# Designing a minibinder for a DUF4367 domain

The surface this binder covers is a sheet of strands with loops along its border, where charged and polar side chains lie among hydrophobic and aromatic ones. It belongs to a DUF4367 domain-containing protein from Halobacillus, and the sequence shown may be just one domain of that protein.

Target sequence: MKKWIVPLLLIVVAGCSSETKASDASTLNDSKVDQLAASLEYDVQLPTKFPFDLERVDADIDSNNQQLNIHISNKKHGVVDVFIVEGPVTYEGASFEDVVTAKGNNISLRTKETNQTARWESKGIHYQVSSLSFEGQTQLSQDQFLSIVDHFE

Starting binder, 88 residues: MKIKIKKIGGNNVLEIDLPKGTPLFDYVKEILEGDIDDKDGLYLVVRFYPDYAKVTVHVRDGKEEDDPNKIPDEFFIAREKLEKLIKQ

The two are predicted to dock like this:
Amino acid sequence: MKKWIVPLLLIVVAGCSSETKASDASTLNDSKVDQLAASLEYDVQLPTKFPFDLERVDADIDSNNQQLNIHISNKKHGVVDVFIVEGPVTYEGASFEDVVTAKGNNISLRTKETNQTARWESKGIHYQVSSLSFEGQTQLSQDQFLSIVDHFE
Amino acid sequence: MKIKIKKIGGNNVLEIDLPKGTPLFDYVKEILEGDIDDKDGLYLVVRFYPDYAKVTVHVRDGKEEDDPNKIPDEFFIAREKLEKLIKQ
């Protein structure tokens, strides 16, 4: 008669530490954006992470020039507007300053009141990101805004 | 001031003439920080989103801006501020 102790086997690991995750609320993971981007005749990078939670995401393509538009909003911070088009492009009007981001990206930046706009080109594709805050909202710092540029993938 | 409604990409937009000497013209000139006094036939295309309006600035000079690589000047504005400027 063998009476040995039960081994406690806590095994477990089977883990499930797989958090099923979930995408973080500050990460862009939107099937419509992905579908629209895939429908373009050119390959694009997309903004993947934001310094705020994404409360609304909308997107469309302007078929006139195959421009991808992405619109993102948050009640606290306002809006971020993104557009992407095959370039090269020219702009009329306002002057921009050359800036290097924290990750070393060279971009053109303009700031007017609560509007910040960044423009750059990569592999023949033109990118613009703008942020705007309205009354009662908290404007992104320049570092927060430029972090959006640094997370295009 | 003449206003038209158009559809672009399945969305309604407003097309608004921008005659010199109006409060809306003066606002556009200030916001863009550009020299637009020499241009005739300016008009705006306004696209509304839930939280704001996106406005692009165009010229009717017979050379329609059909170049897909020439991007018009643009700005963003709260909807009610734009409505006030239009009503003057």

All structures and binding outcomes here are computed, and none is an experimental measurement. Each candidate makes one or two substitutions in the incumbent, the best design so far, and is compared with it.

## The sheet face and its charged rim

What does D51E do in a binder loop? Predicted binding stays about the same, so the starting design remains the incumbent. Asp51 has no lasting contact with the target, whereas the longer glutamate forms a salt bridge with target Arg56. An extra ion pair may be worth little where water competes for both charges.

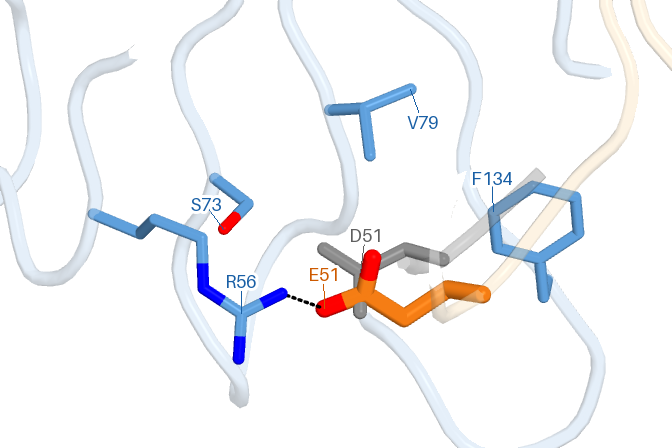
D51E near target Arg56, Val79 and Phe134, with the old side chain in gray, the new one in orange and target residues in blue. Each close-up shows one of several predicted models, with close polar atoms joined by dashes; only those that persist from model to model count as bonds in the text.

How does F76H fare in the binder's fifth strand? The candidate is predicted to bind worse and is dropped. Phe76 rests against target Asp81, Ser130 and Leu132, but with histidine the binder cannot be placed reliably. A smaller, more polar ring probably covers this patch less well.

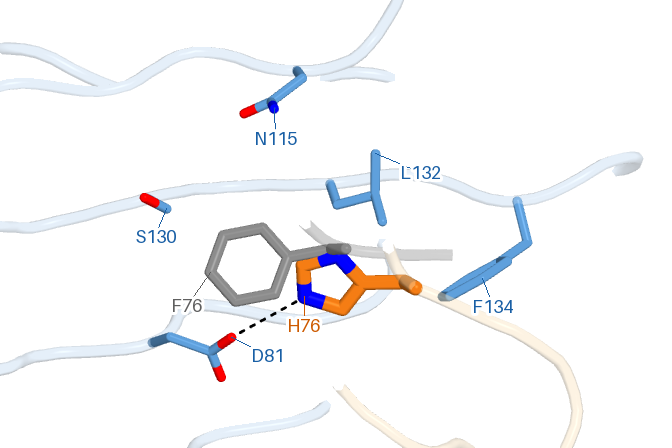
F76H with target Asp81, Ser130, Leu132 and Phe134.

What follows from K70R, in the loop leading into that strand? Predicted binding hardly moves, and the incumbent stays. Lysine and arginine both lie against target Glu92 and form a salt bridge with it, so either long, positive side chain seems adequate.

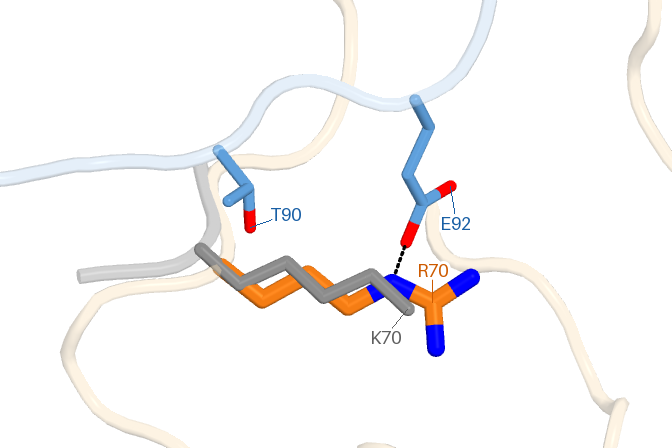
K70R beside target Thr90 and Glu92, with the old binder laid onto the new pose.

What happens when Y52R, in the fourth strand, comes with the loop substitution E65A? This pair is predicted to bind worse and is not kept. Binder Tyr52 sits on target Val79 and Phe134, while binder Glu65 makes no steady contact. The candidate has no dependable pose. A charge on that hydrophobic patch is a plausible cause, though the two effects cannot be separated.

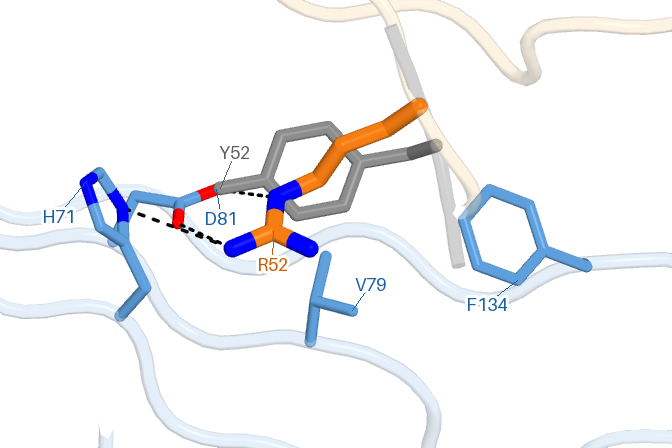
Y52R with target His71, Val79, Asp81 and Phe134.

How do Y52W and the fifth-strand substitution I77M behave together? They are predicted to bind far worse, leaving the incumbent in place. Binder Ile77 only grazes target Leu132 and Phe134, close to where Tyr52 sits, and after the changes no trustworthy pose emerges. Tryptophan may be too bulky, or methionine may unsettle the binder's strand.

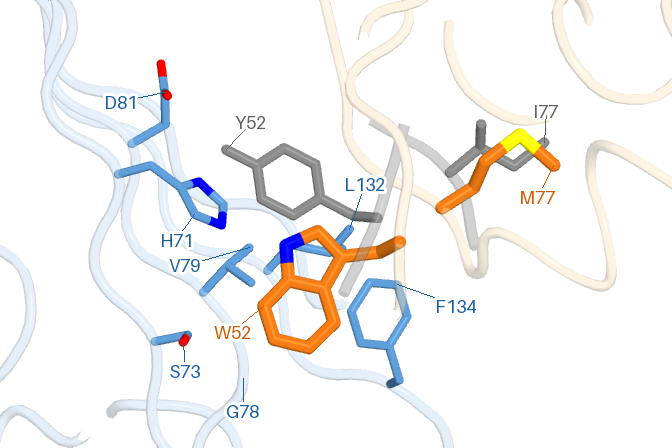
Y52W and I77M with target His71, Val79, Asp81, Leu132 and Phe134.

## The edge at target Thr90 and the neighboring sheet

What is the effect of N69K in the loop before the fifth strand? Binding is predicted to be much as before, and Asn69 stays. Both residues make a backbone-to-backbone hydrogen bond with target Thr90. In this pose the contact runs through the main chain, which likely explains the tolerance.

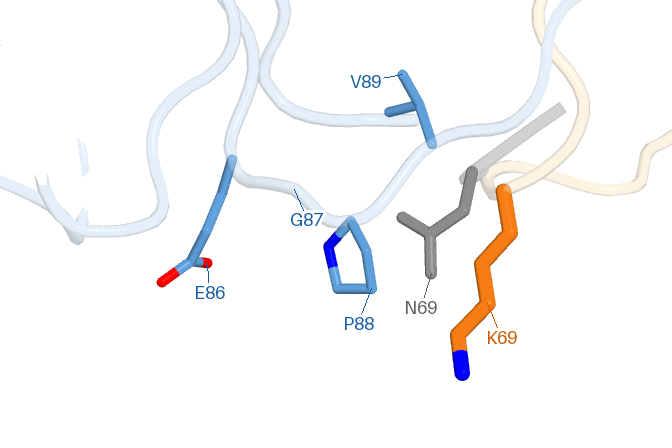
N69K beside target Glu86, Gly87, Pro88 and Val89.

Where does Y52R lead when paired with D73E in the fifth strand? The candidate is predicted to bind far worse and is set aside. In the incumbent, Tyr52 covers target Val79 and Phe134, and Asp73 hydrogen-bonds to the backbone of target Gly93. The new pose is too uncertain to read. Two setbacks cast suspicion on Arg52, although it never appears alone.

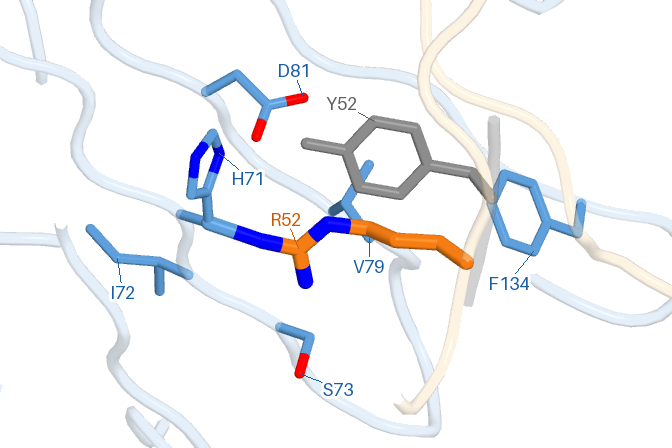
Y52R with target His71, Ser73, Val79, Asp81 and Phe134.

What does P72Y do at the start of the fifth strand? It is predicted to bind far better and becomes the incumbent. Pro72 has no stable target contact, but Tyr72 lies against target Glu92 and Gly93 and forms a backbone hydrogen bond with Gly93. Proline lacks an amide hydrogen and restricts the backbone, so replacing it probably lets the chains pair further, with the ring adding contact surface.

The pose also shifts. Binder Ile8 meets target Asp62, binder Gly9 makes a backbone bond with target Ile61, and binder Arg47 switches its salt bridge from target Asp60 to Asp62. Binder Glu33 gives up its bridge to target Lys112 and now pairs with Arg110.

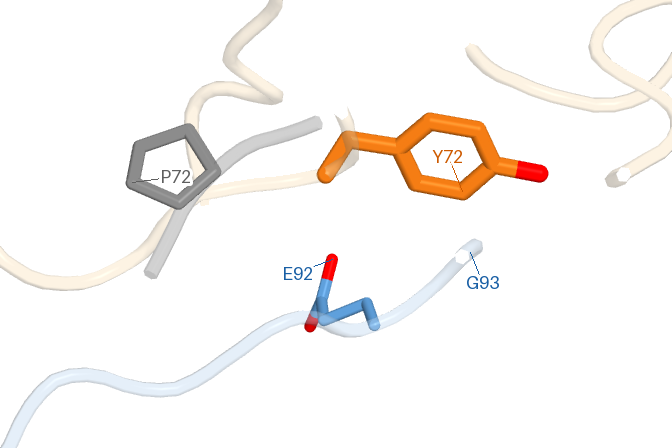
P72Y with target Glu92 and Gly93, the old binder laid onto the new pose.

How does Y52I fare in this background? Predicted binding is about level, so the incumbent keeps its tyrosine. Tyr52 now hydrogen-bonds to target His71 and Asp81 and touches Val79, Leu132 and Phe134. Isoleucine retains only Phe134, while the binder's Arg47 regains target Asp60 and its Tyr49 reaches target Asp58. These gains may compensate, and the ring and hydroxyl appear dispensable here.

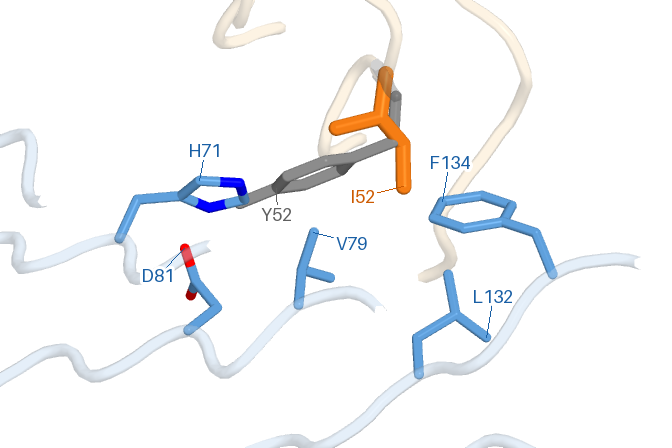
Y52I with target His71, Val79, Asp81, Leu132 and Phe134.

What comes of combining the loop substitutions E33D and N69D? The pair is predicted to bind far worse and is discarded. Binder Glu33 holds target Ser95 and Arg110, whereas the shorter aspartate pairs with Lys112 instead. In the incumbent, binder Asn69 hydrogen-bonds to target Asn65 and the backbones of Glu86, Pro88 and Thr90, and touches Val89. Asp69 keeps none of these, and the pose shifts.

Unlike an amide, a carboxylate cannot donate hydrogen bonds to backbone carbonyls, which may explain part of the loss. Lysine can donate them, though it was tolerated in the earlier pose, before this network formed. E33D may also contribute.

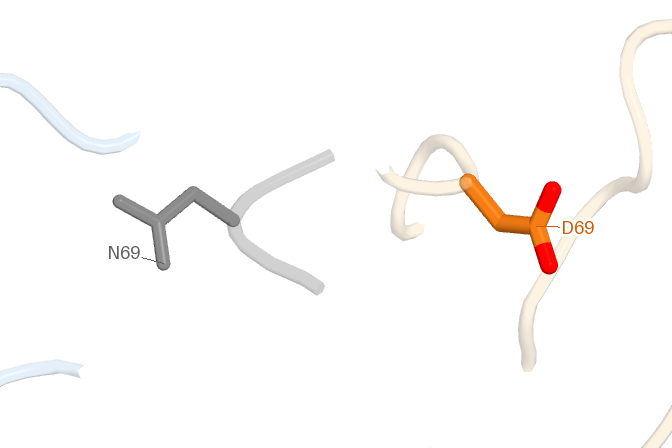
N69D with the old binder laid onto the new pose and no target residue close enough to be drawn.

## The binder's approach loop and periphery

What do I31V in the binder's helix and D67N in its approach loop, just before Asn69, do together? Predicted binding is essentially unchanged, and neither is adopted. Isoleucine and valine both merely brush target Lys112, and position 67 has no steady contact in either form. Such marginal positions seem to accept conservative changes.

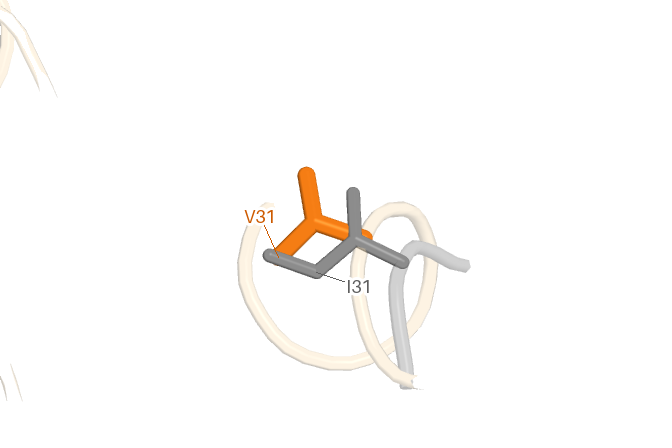
I31V, with no target residue near enough to be drawn.

How does P68V fare one step along the loop? It is predicted to bind far worse, so proline stays. Both residues touch target Asn65, but the pose shifts, and binder Glu33 and Glu74 lose their links to target Arg110 and Tyr91, respectively. Proline's rigidity may hold this loop in a shape that positions its neighbors.

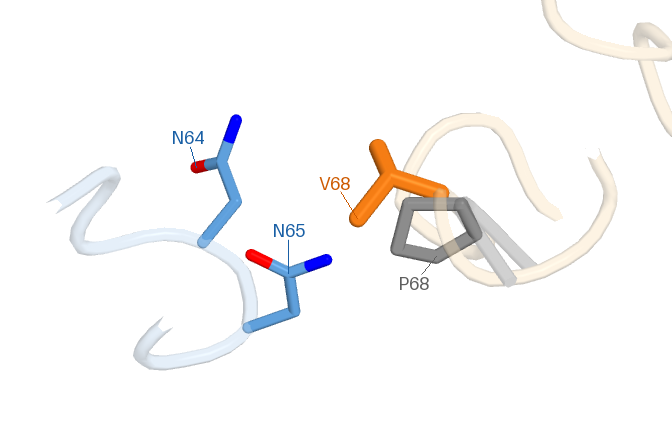
P68V beside target Asn64 and Asn65.

What about two leucines, Y52L and N69L? This candidate is predicted to bind far worse and is not carried forward. Binder Leu52 touches target His71, Val79 and Phe134 without tyrosine's hydrogen bonds. Binder Leu69 keeps the backbone bond to target Thr90 and meets Val85, but loses asparagine's other hydrogen bonds, and the pose moves. Since isoleucine is tolerated at 52, position 69 is the likelier cause, though neither leucine is tested alone.

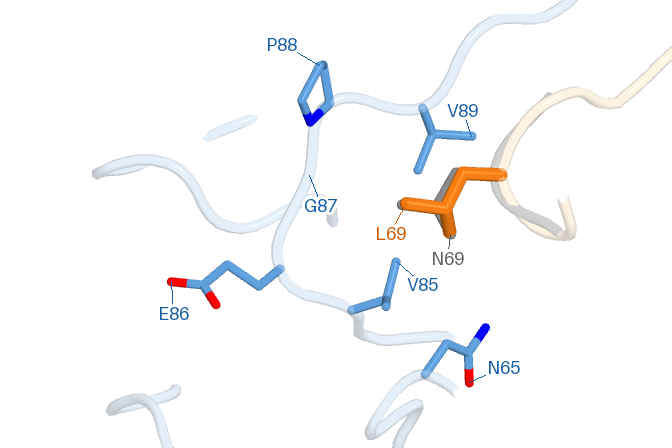
N69L with target Asn65, Val85, Glu86, Pro88 and Val89.

What happens when I31V accompanies the loop substitution D66I? The pair is predicted to bind better, and both enter the incumbent. Binder Val31 still only skims target Lys112, and neither Asp66 nor Ile66 steadily touches the target. Elsewhere, the binder's Ile8, Asp51 and Ile71 gain contacts with target Asp60, Arg56 and Val89, respectively, while the Gly9 backbone bond disappears.

Direct contacts at the substituted positions do not explain the gain. I31V brings no predicted benefit alongside D67N, which hints at D66I, perhaps through loop shape or one less negative charge near an acidic surface. No candidate isolates it.

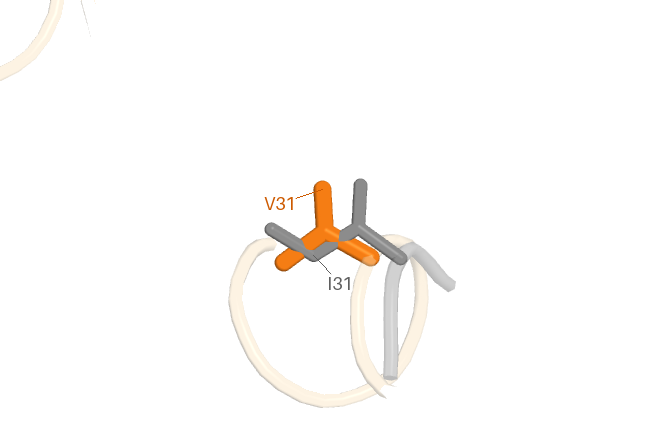
I31V, with no target residue within drawing range.

What does E15Q do in the binder's second strand? It is predicted to bind worse, so the incumbent stands. Neither residue has a lasting target contact, yet binder Ile8 loses target Asp60 and Asp62, and binder Asp51 loses target Arg56. The effect appears indirect, and the contacts do not reveal its cause.

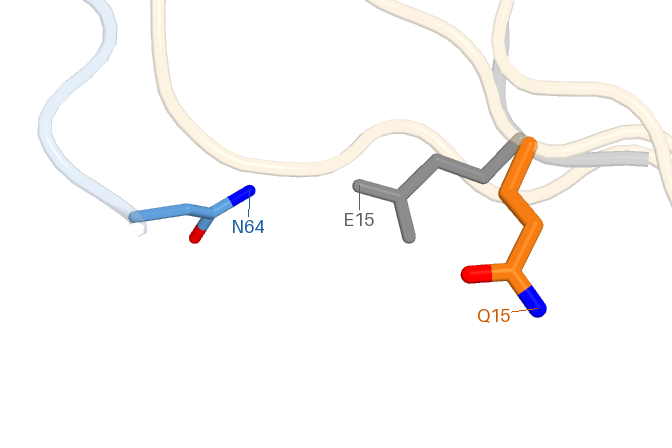
E15Q near target Asn64.

## The assembled interface

The best design carries I31V, D66I and P72Y. It is predicted to bind far better than the starting design, and its modelled interface is confident.

Final binder: MKIKIKKIGGNNVLEIDLPKGTPLFDYVKEVLEGDIDDKDGLYLVVRFYPDYAKVTVHVRDGKEEIDPNKIYDEFFIAREKLEKLIKQ

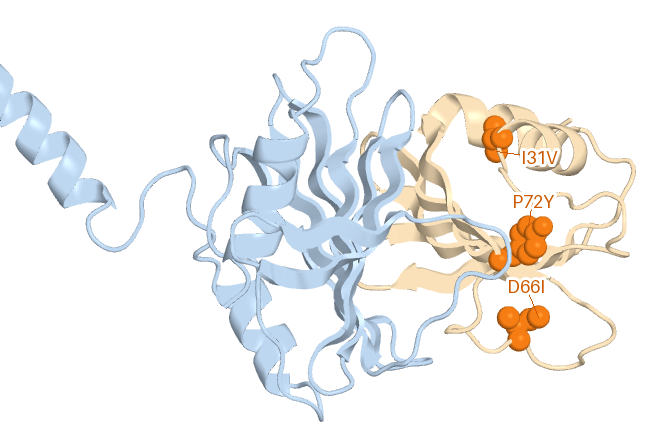
The whole final complex, with the target in pale blue, the binder in pale orange and side chains that differ from the start as orange spheres.

## What this target wants

The predictions favor backbone pairing between binder positions 69 to 72 and target Thr90 to Gly93. Along that stretch they favor Asn69 for its hydrogen bonds, lysine or arginine at 70, and tyrosine over proline at 72, with proline retained at 68. Binder Ile71, never varied, supplies hydrophobic contact with target Val89 and Tyr91.

On the sheet, they favor Phe76 over histidine against target Ser130 and Leu132, and tyrosine or isoleucine at binder position 52 beside target Phe134. Around the rim, the modelled complex pairs binder Arg47 and Lys54 with target Asp62 and Asp81, and binder Glu33 and Asp73 with target Arg110. Away from direct contact, the predictions favor Glu15 and the combination of Val31 with Ile66.

They argue against F76H, P68V and E15Q. They also counsel caution with arginine, tryptophan or leucine at 52 and aspartate or leucine at 69, although these appear only in paired substitutions. An added salt bridge alone does not guarantee better predicted binding.